The target is a Dabb family protein from Microbacteriaceae, or possibly one domain of it. The site is a largely helical surface, and the binder is a nanobody (VHH). Every structure and every effect on binding described here was computed by a predictive model, not measured.

Target sequence: MTLRHIVSWKLAETDPELNRQQRRAIADALETLPALIPEILRLEVGSNIRESDTAHDVVLVADYADEAALDAYIVHPEHEKVAAFVRGLAASRVSVDYLV

Starting nanobody: QVQLQESGGGLVQPGGSLRLSCAASGLTGSILFMSWYRQAPGKERELVATTFAFGSNTQYADSVKGRFTISRDNAKNTVSLQMNSLKPEDTAVYYCNLFVIRRGRTLDYWGQGTQVTVSS

Modelled complex:
Amino acid sequence: MTLRHIVSWKLAETDPELNRQQRRAIADALETLPALIPEILRLEVGSNIRESDTAHDVVLVADYADEAALDAYIVHPEHEKVAAFVRGLAASRVSVDYLV
Amino acid sequence: QVQLQESGGGLVQPGGSLRLSCAASGLTGSILFMSWYRQAPGKERELVATTFAFGSNTQYADSVKGRFTISRDNAKNTVSLQMNSLKPEDTAVYYCNLFVIRRGRTLDYWGQGTQVTVSS
Repeated sequence: MTLRHIVSWKLAETDPELNRQQRRAIADALETLPALIPEILRLEVGSNIRESDTAHDVVLVADYADEAALDAYIVHPEHEKVAAFVRGLAASRVSVDYLV
Repeated sequence: QVQLQESGGGLVQPGGSLRLSCAASGLTGSILFMSWYRQAPGKERELVATTFAFGSNTQYADSVKGRFTISRDNAKNTVSLQMNSLKPEDTAVYYCNLFVIRRGRTLDYWGQGTQVTVSS
């Protein structure tokens, strides 16, 4: 069994070019983590391509062995700094965790 | 090599103002955010203010909101902290911090600090 962690963000930035730069920076920062945090079994970051009133801007899809591995990831120092970056740019955040 | 040089500290009376500056040299990669921290004698280092790349996003510690303003000059790789209505409680060594991404790695740089003393 694998735990799948999905997080979606809507960024606060309304200028399309700055927003796009922020999405790219968030993806780049998150993608540094698999090499540093062994609990991450798989990690993918996606940028939204379909605009709507309900659409978010960036999504993280990542896999962990179990809840203990996810908890270790959440408190990992390398994750904490990247999370601060994303949190500083996000207007909203939603998440879903489930077994696959 | 990346070097951070803080300046602008000093002695000031309560109610006064100071402007701190931090210049980065030798920097490669992209800055994700720039922060000011401070550490008073006998206390832990605390976050004061952060400015985030690609826009105008900022965050402040509750104790400095409305009195301090963080700003940056991307062309000069410089971050500044305007400190108004200073209080004795603001006395501390202030440190510049940069969080950078380069070639798929994140890097954390710290300055040497500048002393701010607020006393009558």

Residues are numbered sequentially along each chain, not by an antibody scheme, and all changes were made in the nanobody.

In the starting model, L32 and F33 of CDR1 and F52 of CDR2 gathered around target F85. Also in CDR2, F54 lay against target Q21, Q22 and A25, and N57 hydrogen-bonded to the backbone of target G88. In CDR3, I101 rested on target D28 and T32, T106 hydrogen-bonded to target E78, and F99 leaned on target K81, with which D108 formed a salt bridge. Each variant was built on and compared with the baseline, meaning the best design so far.

## Variant 1

L32F/R105V/D108S gave a large predicted loss. The model could no longer place the nanobody reliably, so only the old contacts offer clues. Phenylalanine may have crowded the spot where L32 met target F85, and serine could not replace the charge D108 presented to target K81. R105 in CDR3 had only grazed the target.

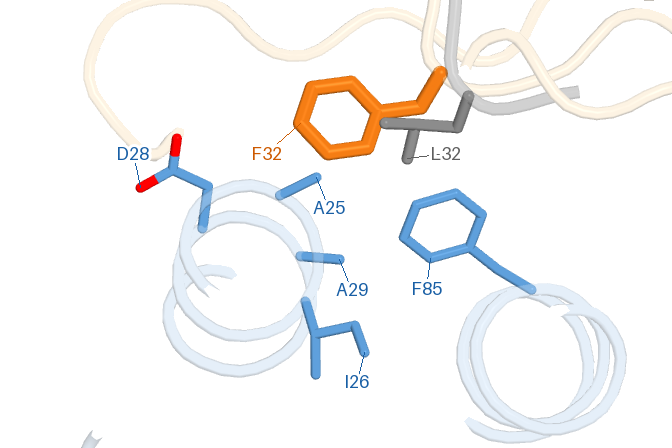
L32F is shown with the old side chain in gray, the new one in orange, and target residues including A25, A29 and F85 in blue. Each close-up shows one of several predicted models, with close polar atoms joined by dashes; the description keeps to bonds found in a majority of the models.

## Variant 2

F52A/I101Q was expected to hurt badly, and no trustworthy complex emerged. Alanine removed the ring that had covered target F85, G88 and L89, while glutamine put a polar amide where isoleucine had met target D28 and T32. Lost nonpolar packing at either position could be responsible.

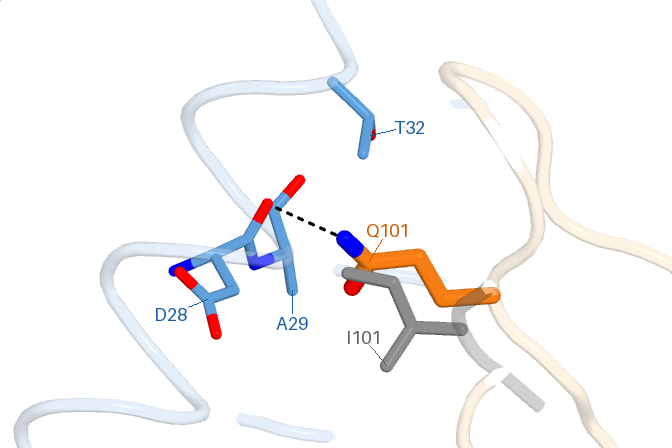
I101Q is shown beside target D28, A29 and T32.

## Variant 3

F33M/D108Y produced a large predicted gain and became the baseline. M33 kept the contact with target F85 but let go of K81, and Y108 lay against that lysine in place of the salt bridge. Elsewhere, binder F99 reached target F85, and binder T106 gained contact with target A29 and a backbone hydrogen bond to K81. Flexible methionine may fit beside the helix better than a rigid ring, though the two changes were not tested separately.

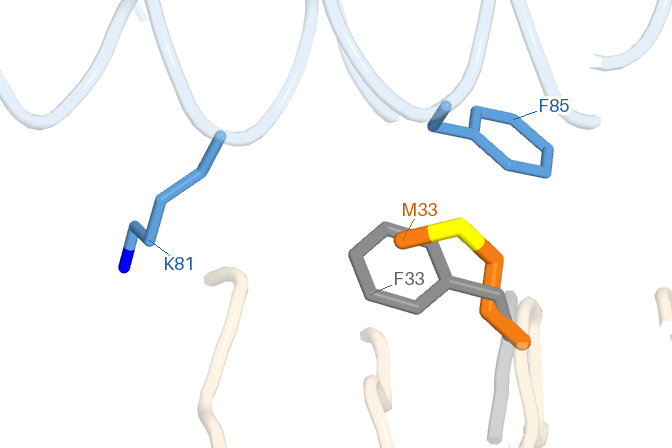
F33M is shown with target K81 and F85.

## Variant 4

F54L/I101L/Y108D was expected to help, and it was carried forward. Like the phenylalanine before it, L54 touched target Q21 and Q22 and made a backbone hydrogen bond to Q22. L101 stayed on target D28 but left T32.

Restoring D108 brought back the salt bridge to target K81, which also gained contact with binder M33 and a hydrogen bond from N97 in CDR3. Binder F99 lost target F85, and binder T106 lost its bond to K81. A better polar environment for the lysine is one plausible explanation.

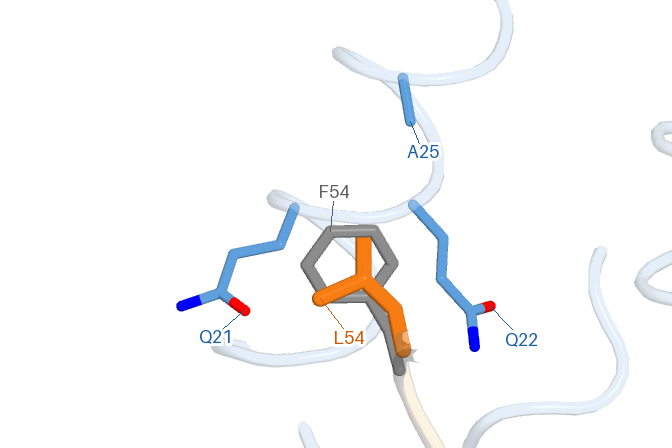
F54L is shown against target Q21, Q22 and A25.

## Variant 5

A large predicted loss followed from L32I/F99I. I32 still touched target F85, but I99 reached only target K81, where phenylalanine had also covered V82. Binder M33 and N97 lost K81, although T106 gained hydrogen bonds to it. Isoleucine branches close to the backbone and may have been the wrong shape at either position.

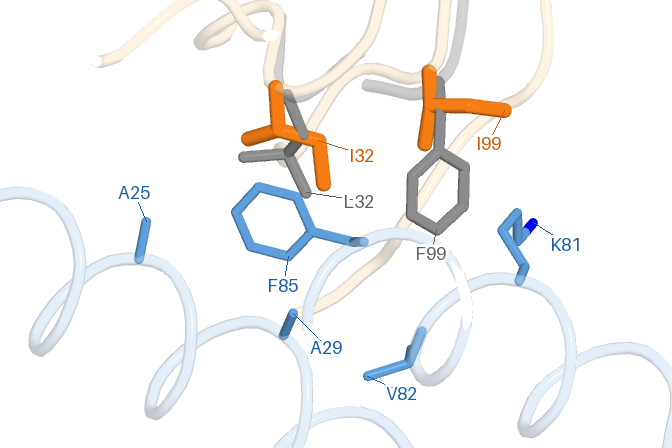
L32I and F99I are shown with target K81, V82 and F85.

## Variant 6

A53L/G55S, both in CDR2, brought a predicted gain and joined the baseline. A53 had made no lasting contact, whereas L53 settled against target F85 and formed a backbone hydrogen bond to Q22. Position 55 stayed at the fringe as either residue. Binder M33 picked up target A84, and binder F52 lost target L89. The contacts suggest that leucine filled out the nonpolar cluster around F85, but serine may also have contributed.

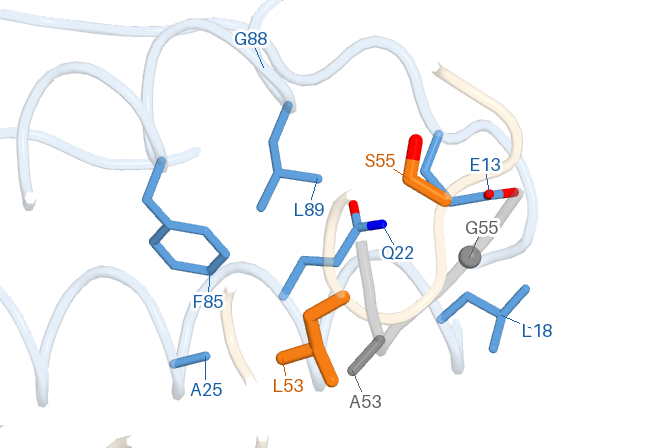
A53L and G55S are shown among target Q22, F85, G88 and L89.

## Variant 7

With L32F/M33W, predicted binding fell sharply, and the nanobody had no dependable placement. L32 had touched target F85, and M33 had spanned target K81, A84 and F85. Two bulkier aromatic side chains probably overfilled this space.

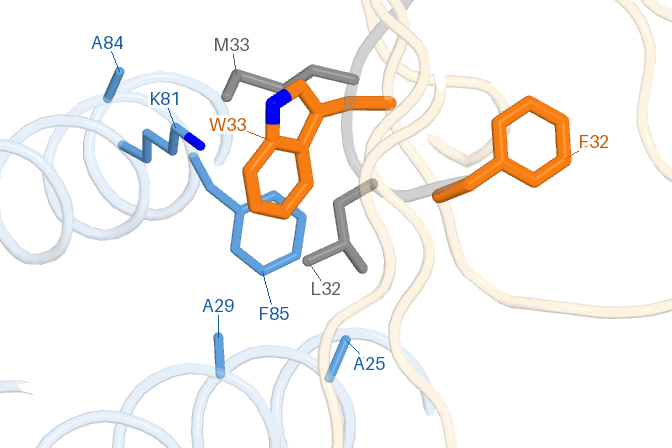
L32F and M33W are shown near target K81, A84 and F85.

## Variant 8

S55G/N57R came out as a predicted loss. R57 preserved the hydrogen bond to the backbone of target G88 and added contact with A12, while G55 gave up serine's faint contacts. These differences do not clearly explain the result, although glycine could have loosened the loop.

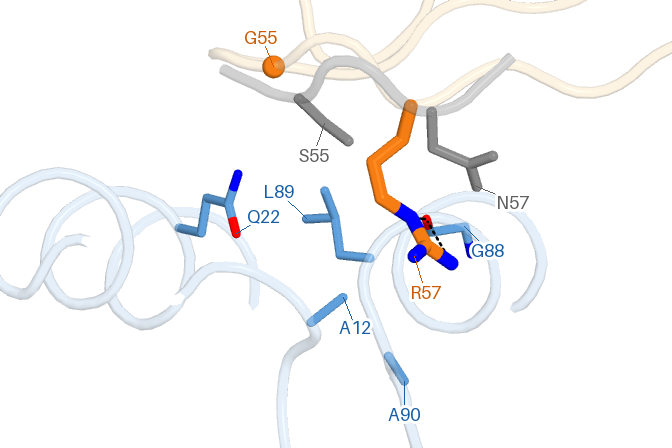
S55G and N57R are shown with target A12, Q22 and G88.

## Variant 9

L54Y/N57G/T106D was expected to hurt considerably. Y54 touched target A25 instead of L18, G57 lost the hydrogen bond to target G88, and binder L53 lost its bond to target Q22. In CDR3, D106 hydrogen-bonded to target T32 but brought a negative charge close to target E78. Repulsion and the missing bonds may both have mattered.

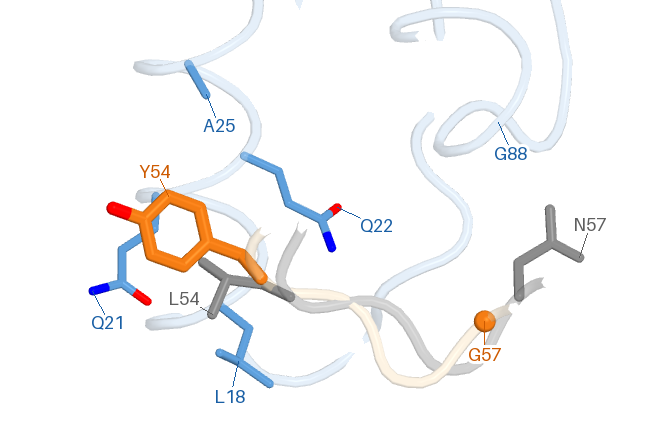
L54Y and N57G are shown with target L18, Q22, A25 and G88.

## Variant 10

L32V/R105S led to a large predicted loss. V32 still met target F85, and position 105 still only brushed target T32. However, binder L53 lost target Q22 and F85, and binder L54 lost target L18. A shorter side chain at 32 may have altered how CDR2 was seated.

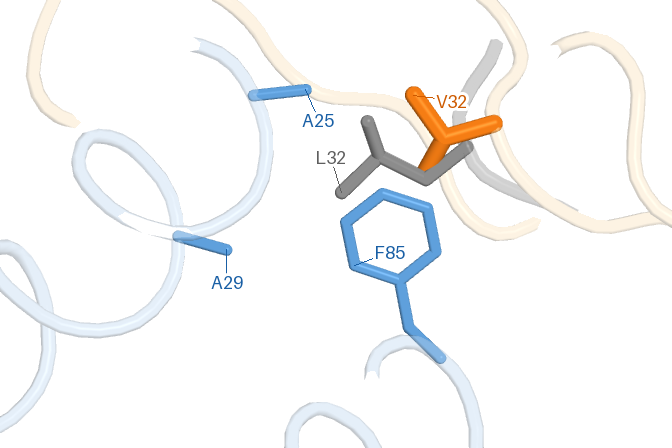
L32V is shown beside target A25, A29 and F85.

## Variant 11

The prediction for L53Q/N97H/L101K was a steep loss. Q53 held neither of leucine's contacts with target Q22 and F85, H97 lost the hydrogen bond to target K81, and binder M33 slipped off target K81 and A84. K101 did form a salt bridge with target D28, but that apparently could not make up for the rest.

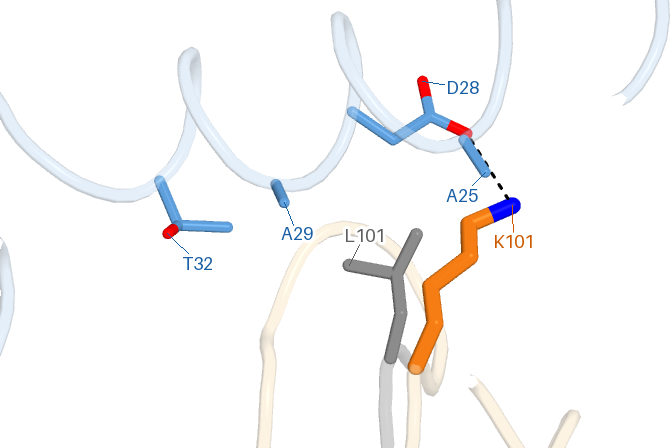
L101K is shown with target D28, A29 and T32.

## Variant 12

F52R/L54P/L101F was expected to hurt severely and yielded no reliable complex. Arginine put a charge where F52 had covered target F85 and G88. Proline restricts the backbone and lacks an amide hydrogen, so it may have disrupted the bond from position 54 to target Q22. F101 added bulk where leucine had met target D28.

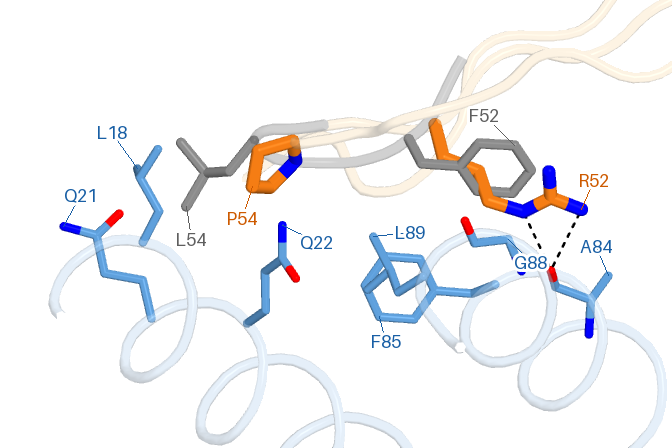
F52R and L54P are shown with target Q21, Q22, F85 and G88.

## Variant 13

F52V/L54V/L101S also gave a large predicted loss, with the binding arrangement left uncertain. All three side chains became smaller, so they may have fallen short of the target surfaces around F85, L18 and D28, respectively.

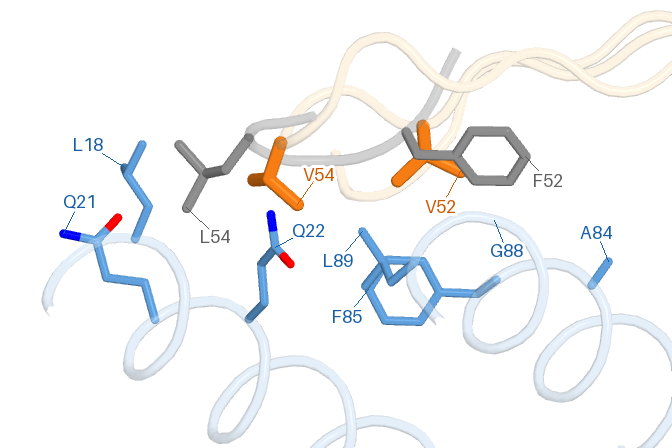
F52V and L54V are shown with target L18, Q22, F85 and G88.

## Variant 14

L53V/R105K registered a predicted loss. V53 kept contact with target F85 but lacked the backbone hydrogen bond to Q22. K105 retained arginine's charge and its glancing contact with target T32, which makes position 53 the likelier cause.

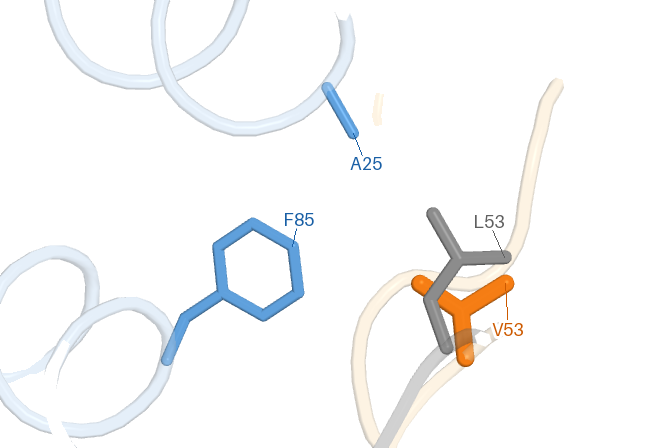
L53V is shown next to target A25 and F85.

## Variant 15

For S55M/T106V, the predicted loss was large, and the model found no convincing placement. S55 had only skimmed target Q22, G88 and L89, and T106 had only skimmed target T32 and E78, so the old contacts explain little. Small polar residues may suit these edges better than nonpolar ones.

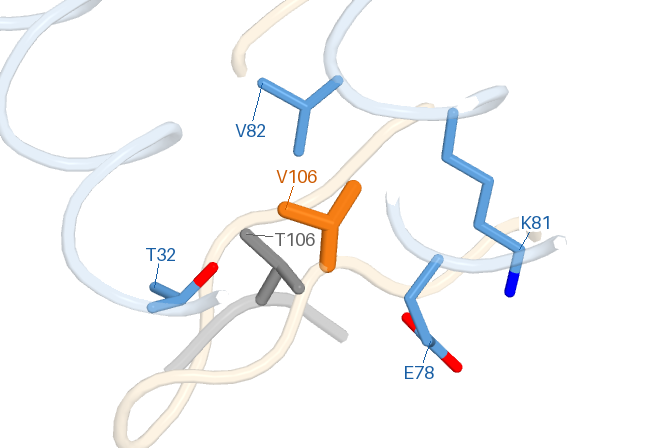
T106V is shown among target T32, E78, K81 and V82.

## Variant 16

L54W/L101I was expected to hurt. Both new residues kept their predecessors' partners: target L18, Q21 and Q22 for W54, and target D28 for I101. Neighboring binder L53, however, lost target Q22 and F85, suggesting that the bulky tryptophan displaced it.

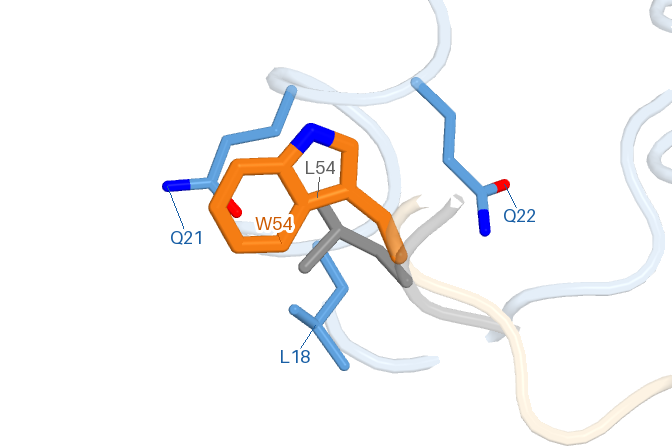
L54W is shown against target L18, Q21 and Q22.

## Variant 17

L32Q/L53E resulted in a heavy predicted loss. Q32 remained against target F85, but E53 made no stable contact, and binder M33 and N97 both lost target K81. Polar and charged groups are costly to bury, which probably made them poor replacements for leucines beside an aromatic ring.

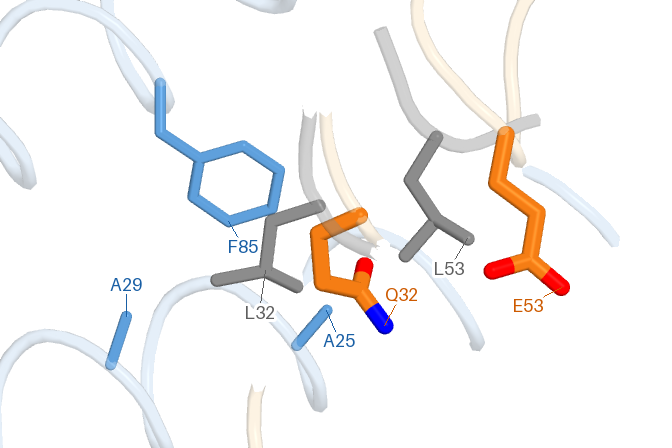
L32Q and L53E are shown with target A25, A29 and F85.

## Variant 18

L53I/D108S was expected to hurt greatly. I53 lost leucine's contacts with target Q22 and F85 despite being the same size, hinting that shape matters here. S108 hardly reached target K81, offering neither aspartate's salt bridge nor the packing seen earlier with tyrosine.

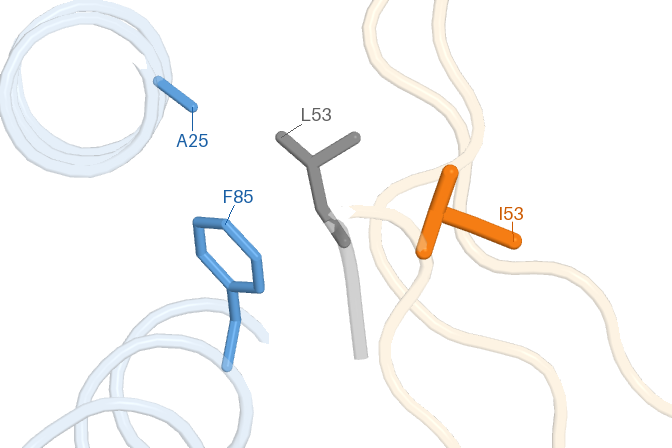
L53I is shown beside target A25 and F85.

## Variant 19

L53V/R102S showed a predicted loss. This time V53 held neither target Q22 nor F85, and binder L54 lost target L18. Position 102 in CDR3 had no persistent contact before or after, so the valine is again the more likely cause.

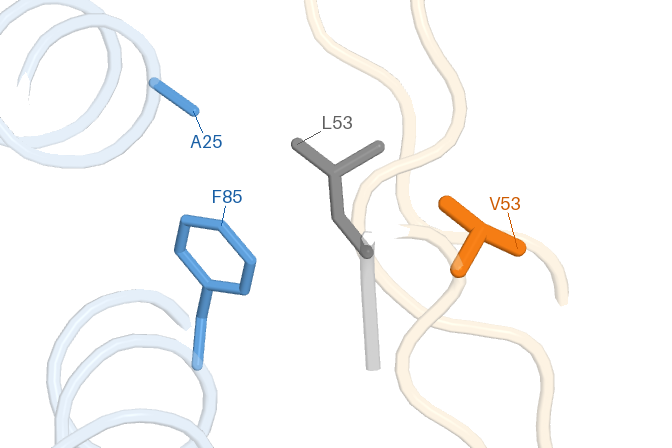
L53V is shown with target A25 and F85.

## What this target wants

The best design was variant 6, carrying F33M/A53L/F54L/G55S/I101L relative to the start. It represented a large predicted gain overall, and its interface was modelled with confidence.

Final nanobody: QVQLQESGGGLVQPGGSLRLSCAASGLTGSILMMSWYRQAPGKERELVATTFLLSSNTQYADSVKGRFTISRDNAKNTVSLQMNSLKPEDTAVYYCNLFVLRRGRTLDYWGQGTQVTVSS

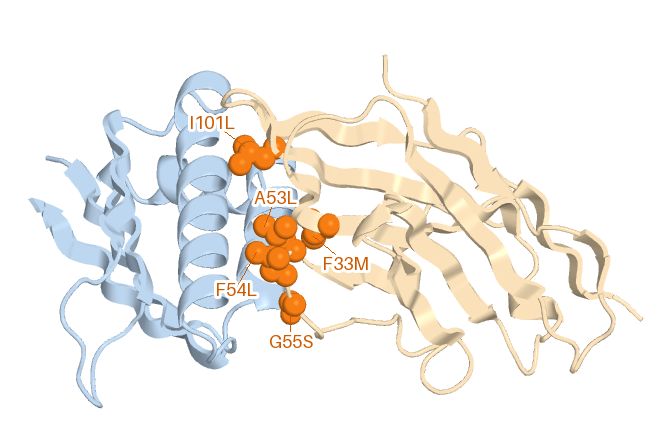
The final complex is shown with the target in pale blue, the nanobody in pale orange, and side chains that differ from the start as orange spheres.

Because changes always came in groups, preferences at single positions are inferences. The predictions favored a nonpolar cluster of binder L32, M33, F52 and L53 around target F85. Beside it, they favored a medium-sized leucine at 54 against target L18, Q21 and Q22, with backbone hydrogen bonds from 53 and 54 to Q22, and binder N57 bonded to the backbone of target G88.

In CDR3, they favored aromatic F99 over target K81 and V82, with N97 and D108 as polar partners for the lysine, although tyrosine at 108 also appeared in an improved design. Binder L101 supplied packing against target D28, and small polar S55 and T106 suited the nanobody's rim.

The predictions argued against aromatic, beta-branched or polar replacements for L32, beta-branched or polar ones for L53, and removing the rings at 52 or 99. They also disfavored variants with tryptophan at 33, with proline, valine or large aromatics at 54, with serine at 108, or with a negative charge at 106 next to target E78.